# Side-chain changes at a minibinder interface with a C_GCAxxG_C_C family protein

A surface that mixes charged side chains with glycine-containing loops poses a chemical problem: a binder must replace the water around polar groups while fitting closely against backbone. The target here, a C_GCAxxG_C_C family protein from Eubacteriales, presents such a surface to a 77-residue minibinder. All structures and binding effects below are computed predictions, not experimental findings.

Target sequence: MKSIEERVAEIKDKHTRGYNCAQIVLCSYAEELGIDEETLFRISEGFGAGMGGMMQTCGAVTAMFMALGLANSSGDLQACDTKPQTMKKVRELAAEFEKKNGSIVCRELKGIDTGKVLRSCDGCIEDSIRILGEYLLDD

Starting binder: QNHHNKSPEEVIEEAREAVERFKRQPGFREAELYSSDKELLEELRRLFERELGGDPDIEYHIAIDEDDGYVLMVYKF

Here is the predicted structure of the unmutated complex.
Amino acid sequence: MKSIEERVAEIKDKHTRGYNCAQIVLCSYAEELGIDEETLFRISEGFGAGMGGMMQTCGAVTAMFMALGLANSSGDLQACDTKPQTMKKVRELAAEFEKKNGSIVCRELKGIDTGKVLRSCDGCIEDSIRILGEYLLDD
Amino acid sequence: QNHHNKSPEEVIEEAREAVERFKRQPGFREAELYSSDKELLEELRRLFERELGGDPDIEYHIAIDEDDGYVLMVYKF
């Protein structure tokens, strides 16, 4: 099982190959999530550049939300019983990211309107890998 | 990453590599080039504009990162 540092070290190469920020974060935990990497790659594809290029919520952040659903949800289609707990974890990890970086919104993080970067793209990916890893890896 | 220690030559080489990636790889959608030299990044933005033919789907932004200096962001939608 890869360490958090090993996952962070892969960011630049994956980005260069054409992975978007959401794909990098989500795919880096494929083993822990129990889902093949190709499926994770496909489901996260639309979340790059703040969801389809709209520069809304950062793809590195929305990838954490997708991972939390996979890790935390019971998947009980009848009871539908884990939504409050999943959404609570979403708020907690988003708050941690926001506390560190000042925003979870792609446009704000990139400084498009202000001219002042809050966090680089690869920095956002690294932060999400670390935040998510603390939750998923239990070590 | 310590971006502000890069030589102008290193930044220029990164820019040329990024231009070639934008031309050849459909999935290559963004590049970020850091330098303490804002004028260099302005020149590199013009290089991208020339080499990529004024593609209307490509946006260019220059911003400052307090820790890493200026960044030229090249983003294709």

Each mutant is made from, and compared with, the reference, meaning the best design so far. Changes are always in the binder.

## The first strand and flanking contacts

The E30→R, E42→R and Y75→D changes together are predicted to help binding. On the first strand, R30 gives up glutamate's salt bridge with target K110, keeps the hydrogen bond to target H15, rests against H15 and C121, and pairs with target D122. On the third strand, D75 trades tyrosine's packing on target A49 and M55 for a salt bridge with K110. Position 42, in the second helix, makes no lasting contact either way. The pose shifts and the charges find new partners, which may explain the gain, though no change is isolated. This mutant becomes the reference.

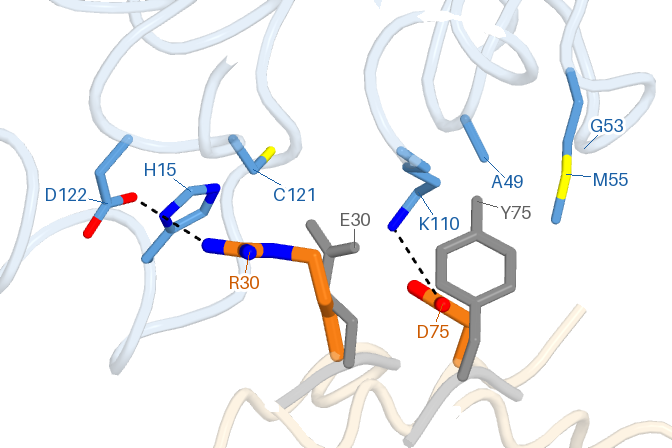
E30→R and Y75→D near target H15, M55, K110 and D122, with old side chains gray, new ones orange and target residues blue. Here and below, any dashes link polar atoms that lie close in one sampled model; the text follows the consensus of the predictions, so the two can differ.

Consider E32→R. It is predicted to hurt binding. The first-strand glutamate only grazes target C121, whereas arginine puts positive charge near target K110, a likely source of repulsion. Binder R30 also loses its packing on C121. E32 stays.

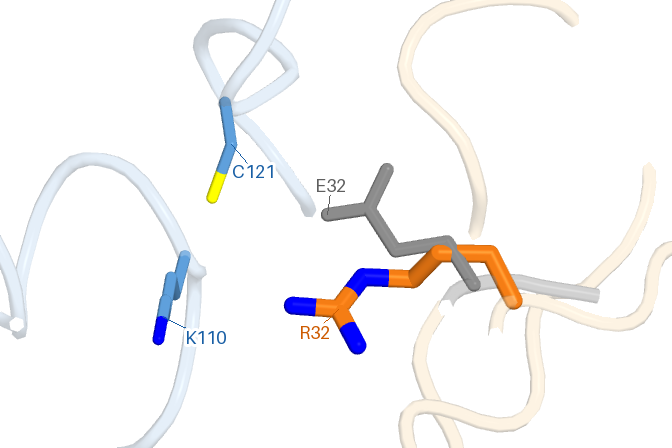
E32→R beside target K110 and C121.

## The loops and third strand

The model indicates that R30→K, E66→A and F77→Y greatly weaken the interface. No reliable pose emerges, so the changes cannot be weighed separately, and none is kept. In the reference, loop residue E66 pairs with target R119 and hydrogen-bonds to target S120, which an alanine side chain cannot do. Lysine may not reproduce R30's bridge to target D122, and tyrosine adds a hydroxyl where F77 lies against target A49 and G53.

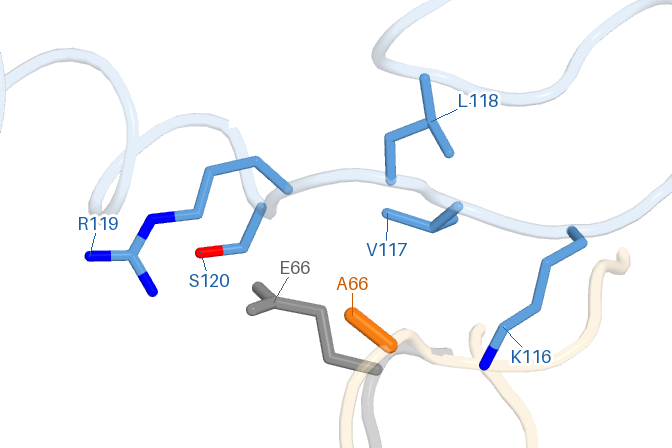
E66→A beside target K116 through S120.

Grafting G27→Y, E66→L and D68→Y onto the reference sharply loosens its predicted grip. The mutant has no dependable placement and is dropped. It lacks the carboxylates through which E66 and D68 pair with target R119 and K116, and it adds a large ring to a loop that skims target G18. Lost charge pairing or crowding could be responsible.

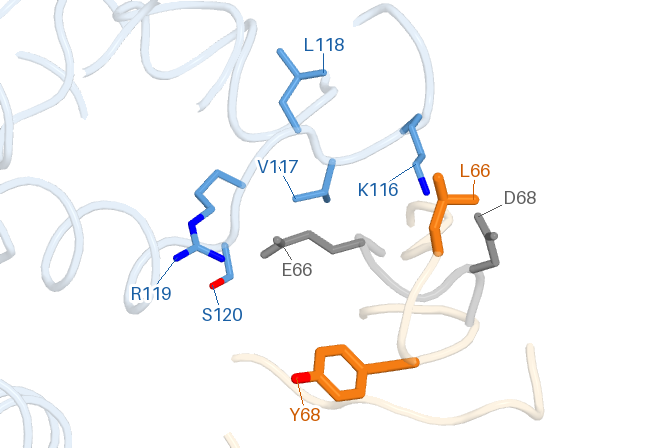
E66→L and D68→Y, overlaid on the earlier pose, beside target K116 through S120.

The Q25→N and M73→Q changes are predicted to help binding. Loop residue Q25 scarcely reaches target T16, while the shorter N25 hydrogen-bonds to the backbone of target R17. On the third strand, Q73 keeps methionine's packing on target K110 and adds a hydrogen bond to its backbone. Binder R30 and E32 also gain backbone hydrogen bonds, with target H15 and C121 respectively. Both amides seem suited to exposed backbone, and both are carried forward.

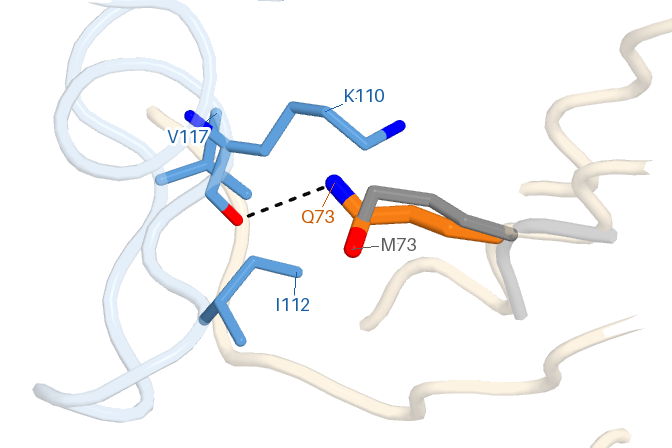
M73→Q beside target K110, I112 and V117.

## The first and second strands

Next come R30→S and E32→T. They are predicted to hurt binding severely. Neither short side chain holds any steady contact, so R30's interactions with target H15, C121 and D122 disappear along with E32's with C121. Binder E66 also switches from target R119 to K116. The strand probably needs more reach than this pair offers, and the reference stands.

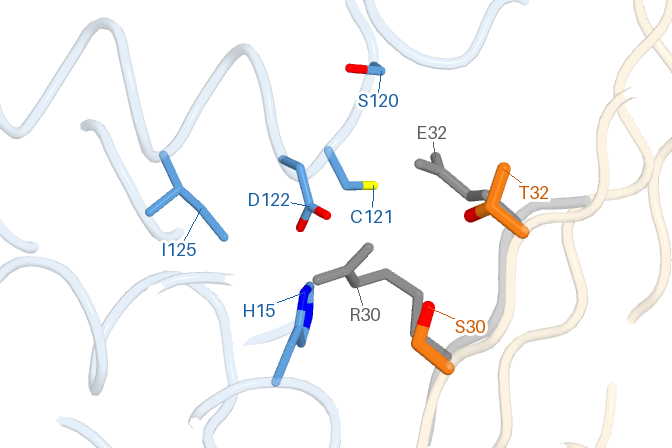
R30→S and E32→T near target H15, C121 and D122.

According to the model, E32→R with D68→E greatly weakens the interface. The pose is uncertain and the pair is discarded. Arginine replaces a glutamate bonded to the backbone of target C121, and may again be repelled by target K110. E68 retains the charge that pairs D68 with target K116, so its share is unclear.

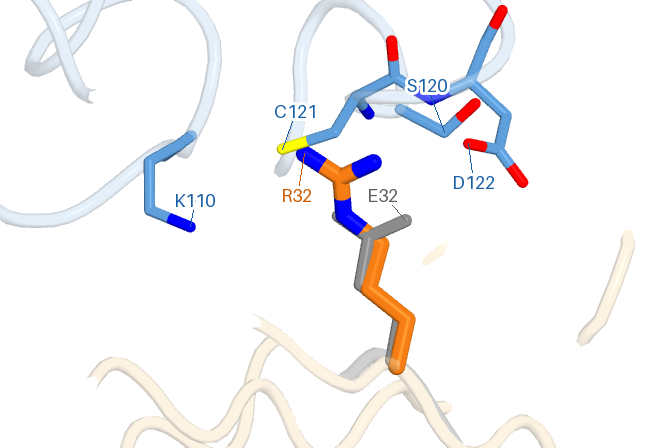
E32→R, overlaid on the earlier pose, near target K110, C121 and D122.

Adding E32→I and I64→L loosens the predicted grip considerably. No trustworthy pose results, and neither change is retained. Isoleucine's side chain cannot make E32's hydrogen bond to target C121. On the second strand, I64 pairs backbone to backbone with target G115 and V117 and leans on K116. Leucine has the same backbone groups but favors strands less, which might disturb that pairing.

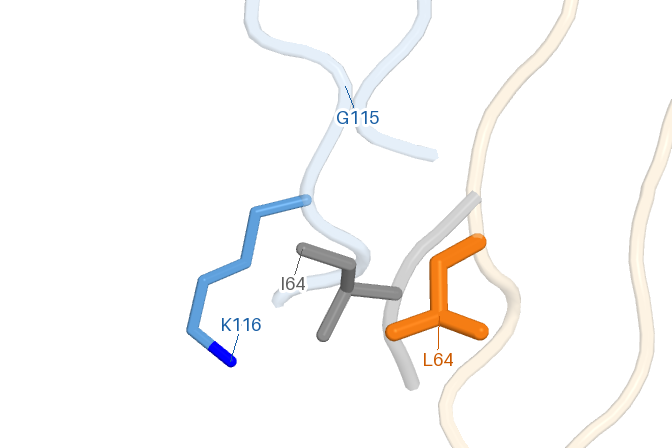
I64→L beside target G115 and K116.

## The first helix and outlying contacts

The R21→L and F77→W changes are predicted to hurt binding. L21, in the first helix, still rests on target T16, and W77, like phenylalanine, lies against target G53 and M55. The contacts do not explain the loss. R21 and F77 remain.

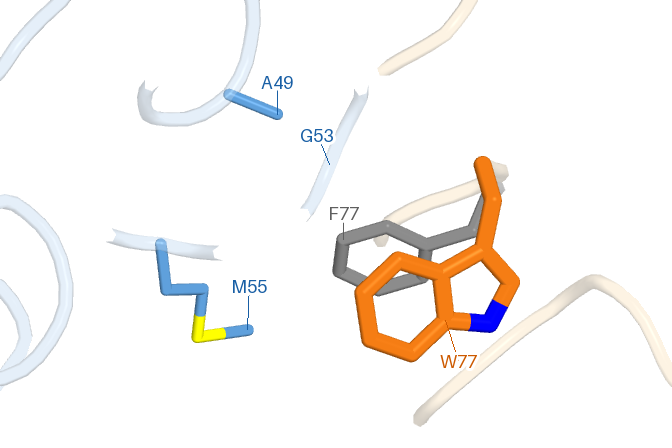
F77→W beside target A49, G53 and M55.

Take N25→Y, H61→W and E66→S. They are predicted to hurt binding badly. The model cannot place this mutant with confidence, and it is set aside. The changes remove the amide bonded to target R17, enlarge the second-strand ring resting on target I112, and take away the charge paired with target R119. Any of these could contribute.

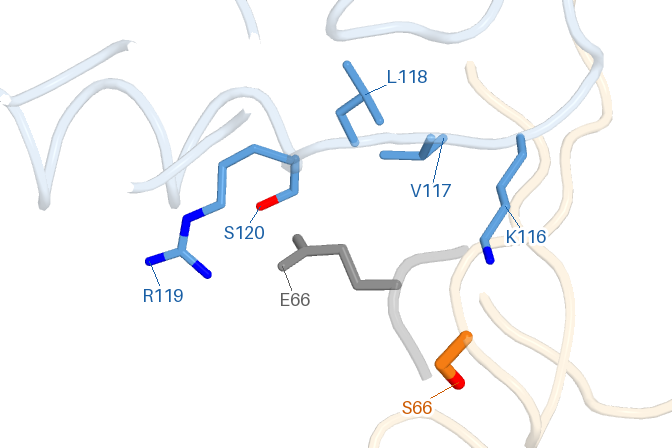
E66→S beside target K116 through S120.

The model suggests that R21→Q, F28→D and Y34→F substantially weaken the interface. Q21 still meets target T16, and first-strand position 34 only brushes target S120 with either ring. The clearest difference is in the loop, where F28 covers target H15 and T16 but D28 merely skims target G18 and N20. Binder R30 also loses its backbone bond to H15. Losing the ring is a plausible, unisolated cause, and the reference is unchanged.

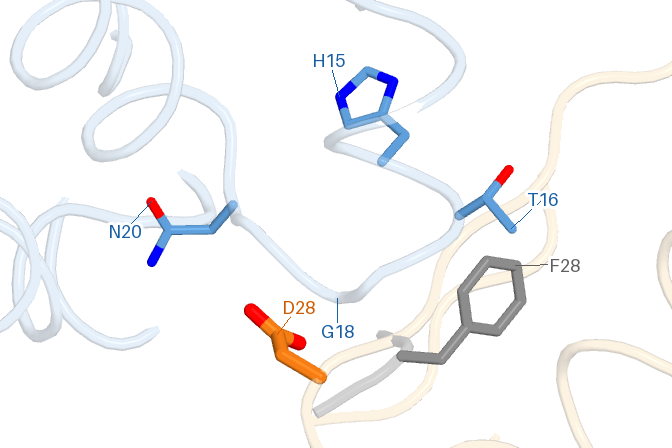
F28→D near target H15, T16, G18 and N20.

## The sheet and its connecting loop

Introducing E32→D leaves the predicted grip about the same. The shorter acid gives up the hydrogen bond and packing with target C121, only grazing it and K110, while binder E66 trades packing on target R119 for a salt bridge with K116. The C121 bond therefore appears dispensable. The reference keeps E32.

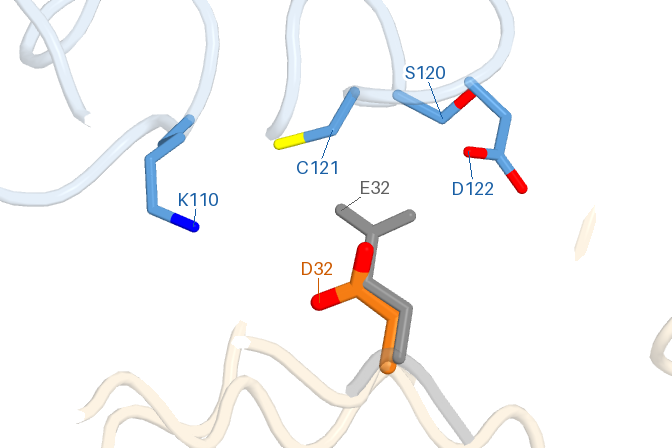
E32→D near target K110, C121 and D122.

The E32→D and A63→L changes are predicted to help binding. D32 again hardly contacts target C121. On the second strand, alanine meets only target G115, whereas leucine also reaches target V117. Since E32→D alone is neutral, this added nonpolar packing probably supplies the gain, even though binder E66 loses its hold on target R119. Both changes enter the reference.

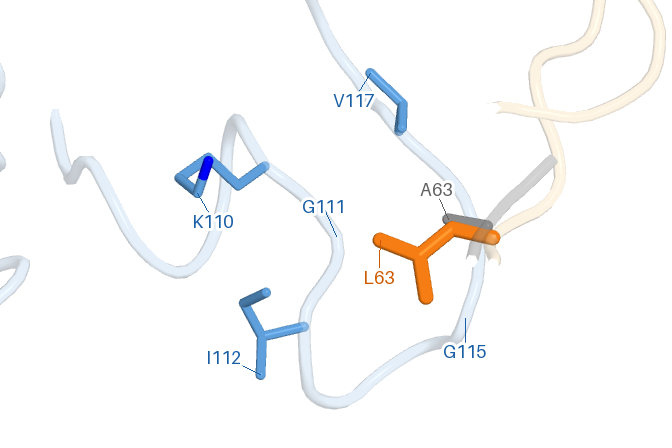
A63→L near target I112, G115 and V117.

Now consider D68→G. It is predicted to help binding. At this stage neither residue, at the start of the third strand, contacts the target consistently. Nearby E66, however, regains its packing and salt bridge with target R119 and hydrogen-bonds to the backbone of target S120. Glycine may let the adjoining loop bend into a better position. G68 is carried forward.

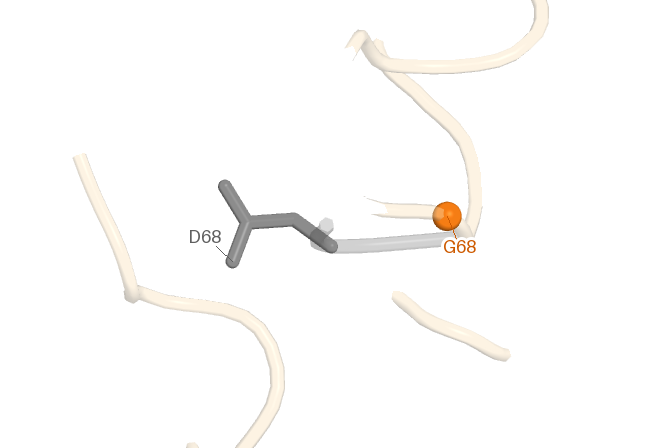
D68→G, with the old binder overlaid on the new pose and no target residue close enough to draw.

## The binder's C-terminus and strand faces

In the model, E59→I with F77→R greatly weakens the interface. No convincing pose is found, and the reference stands. Second-strand E59 only skirts target M55, but F77 sits against M55 and G53. A flexible, charged arginine seems a poor replacement on that uncharged patch, although I59 may share the blame.

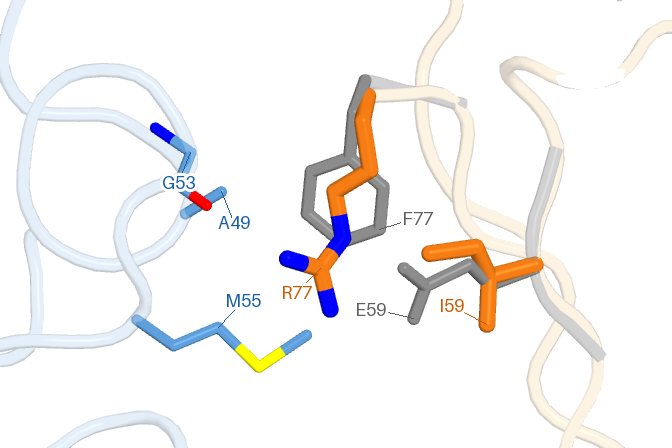
F77→R and E59→I, overlaid on the earlier pose, near target A49, G53 and M55.

Grafting R30→M and D65→Y onto the reference markedly loosens its predicted grip. M30 keeps the packing on target C121 but loses target H15 and the salt bridge with D122, suggesting that length without charge is insufficient. Second-strand Y65 rests on target V117, which aspartate hardly reaches, yet binder E66 loses target R119. Neither change is kept.

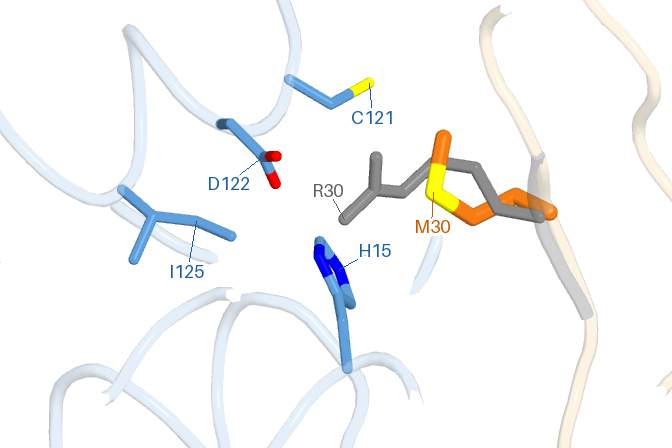
R30→M near target H15, C121, D122 and I125.

The L63→K and V71→A changes are predicted to hurt binding severely. The pose is unresolved and the mutant is dropped. Lysine puts a charge where L63 covers target G115 and V117, in an already basic loop, which is probably unfavorable. Third-strand V71 has little contact with V117, but shrinking it could loosen the binder's own packing.

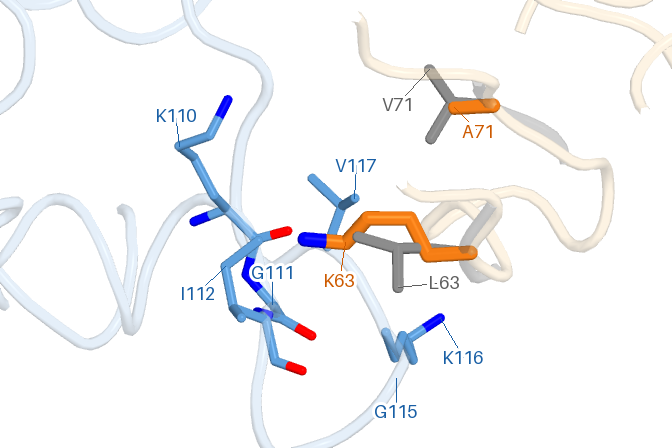
L63→K and V71→A, overlaid on the earlier pose, near target G115, K116 and V117.

## What the target favors

The best design is the D68→G mutant, carrying Q25→N, E30→R, E32→D, E42→R, A63→L, D68→G, M73→Q and Y75→D. It is predicted to bind far better than the starting design, with a confidently modelled interface.

Final binder: QNHHNKSPEEVIEEAREAVERFKRNPGFRRADLYSSDKELLRELRRLFERELGGDPDIEYHILIDEDGGYVLQVDKF

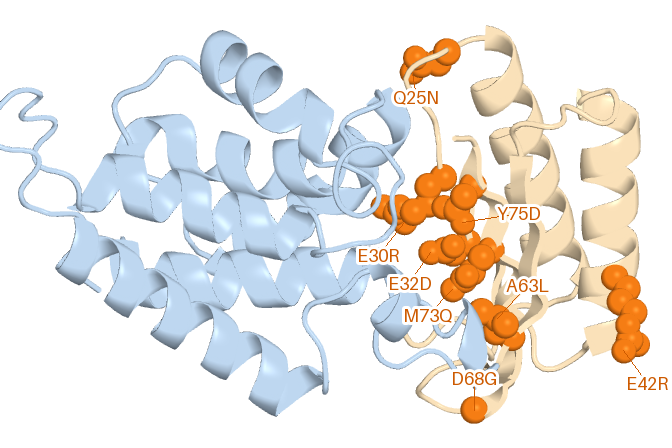
The final complex, with the target pale blue, the binder pale orange and side chains that differ from the start as orange spheres.

The predictions favor a binder strand paired with the backbone of target G115 and V117 through I64, with nonpolar L63 covering those residues and H61 resting on target I112. Around it they favor complementary charges: R30 for target D122, D75 for target K110 and E66 for target R119, with glycine at binder position 68. Amides at binder positions 25 and 73 suit the backbone of target R17 and K110. Phenylalanines at 28 and 77 cover target H15 and T16, and target G53 and M55, respectively, while R21 adds packing on T16.

The clearest thing to avoid is arginine at binder position 32, where either acid is tolerated. The predictions also disfavor replacing R30, removing the acid at 66, and putting charge at 28, 63 or 77, although these warnings all come from mutants with several changes.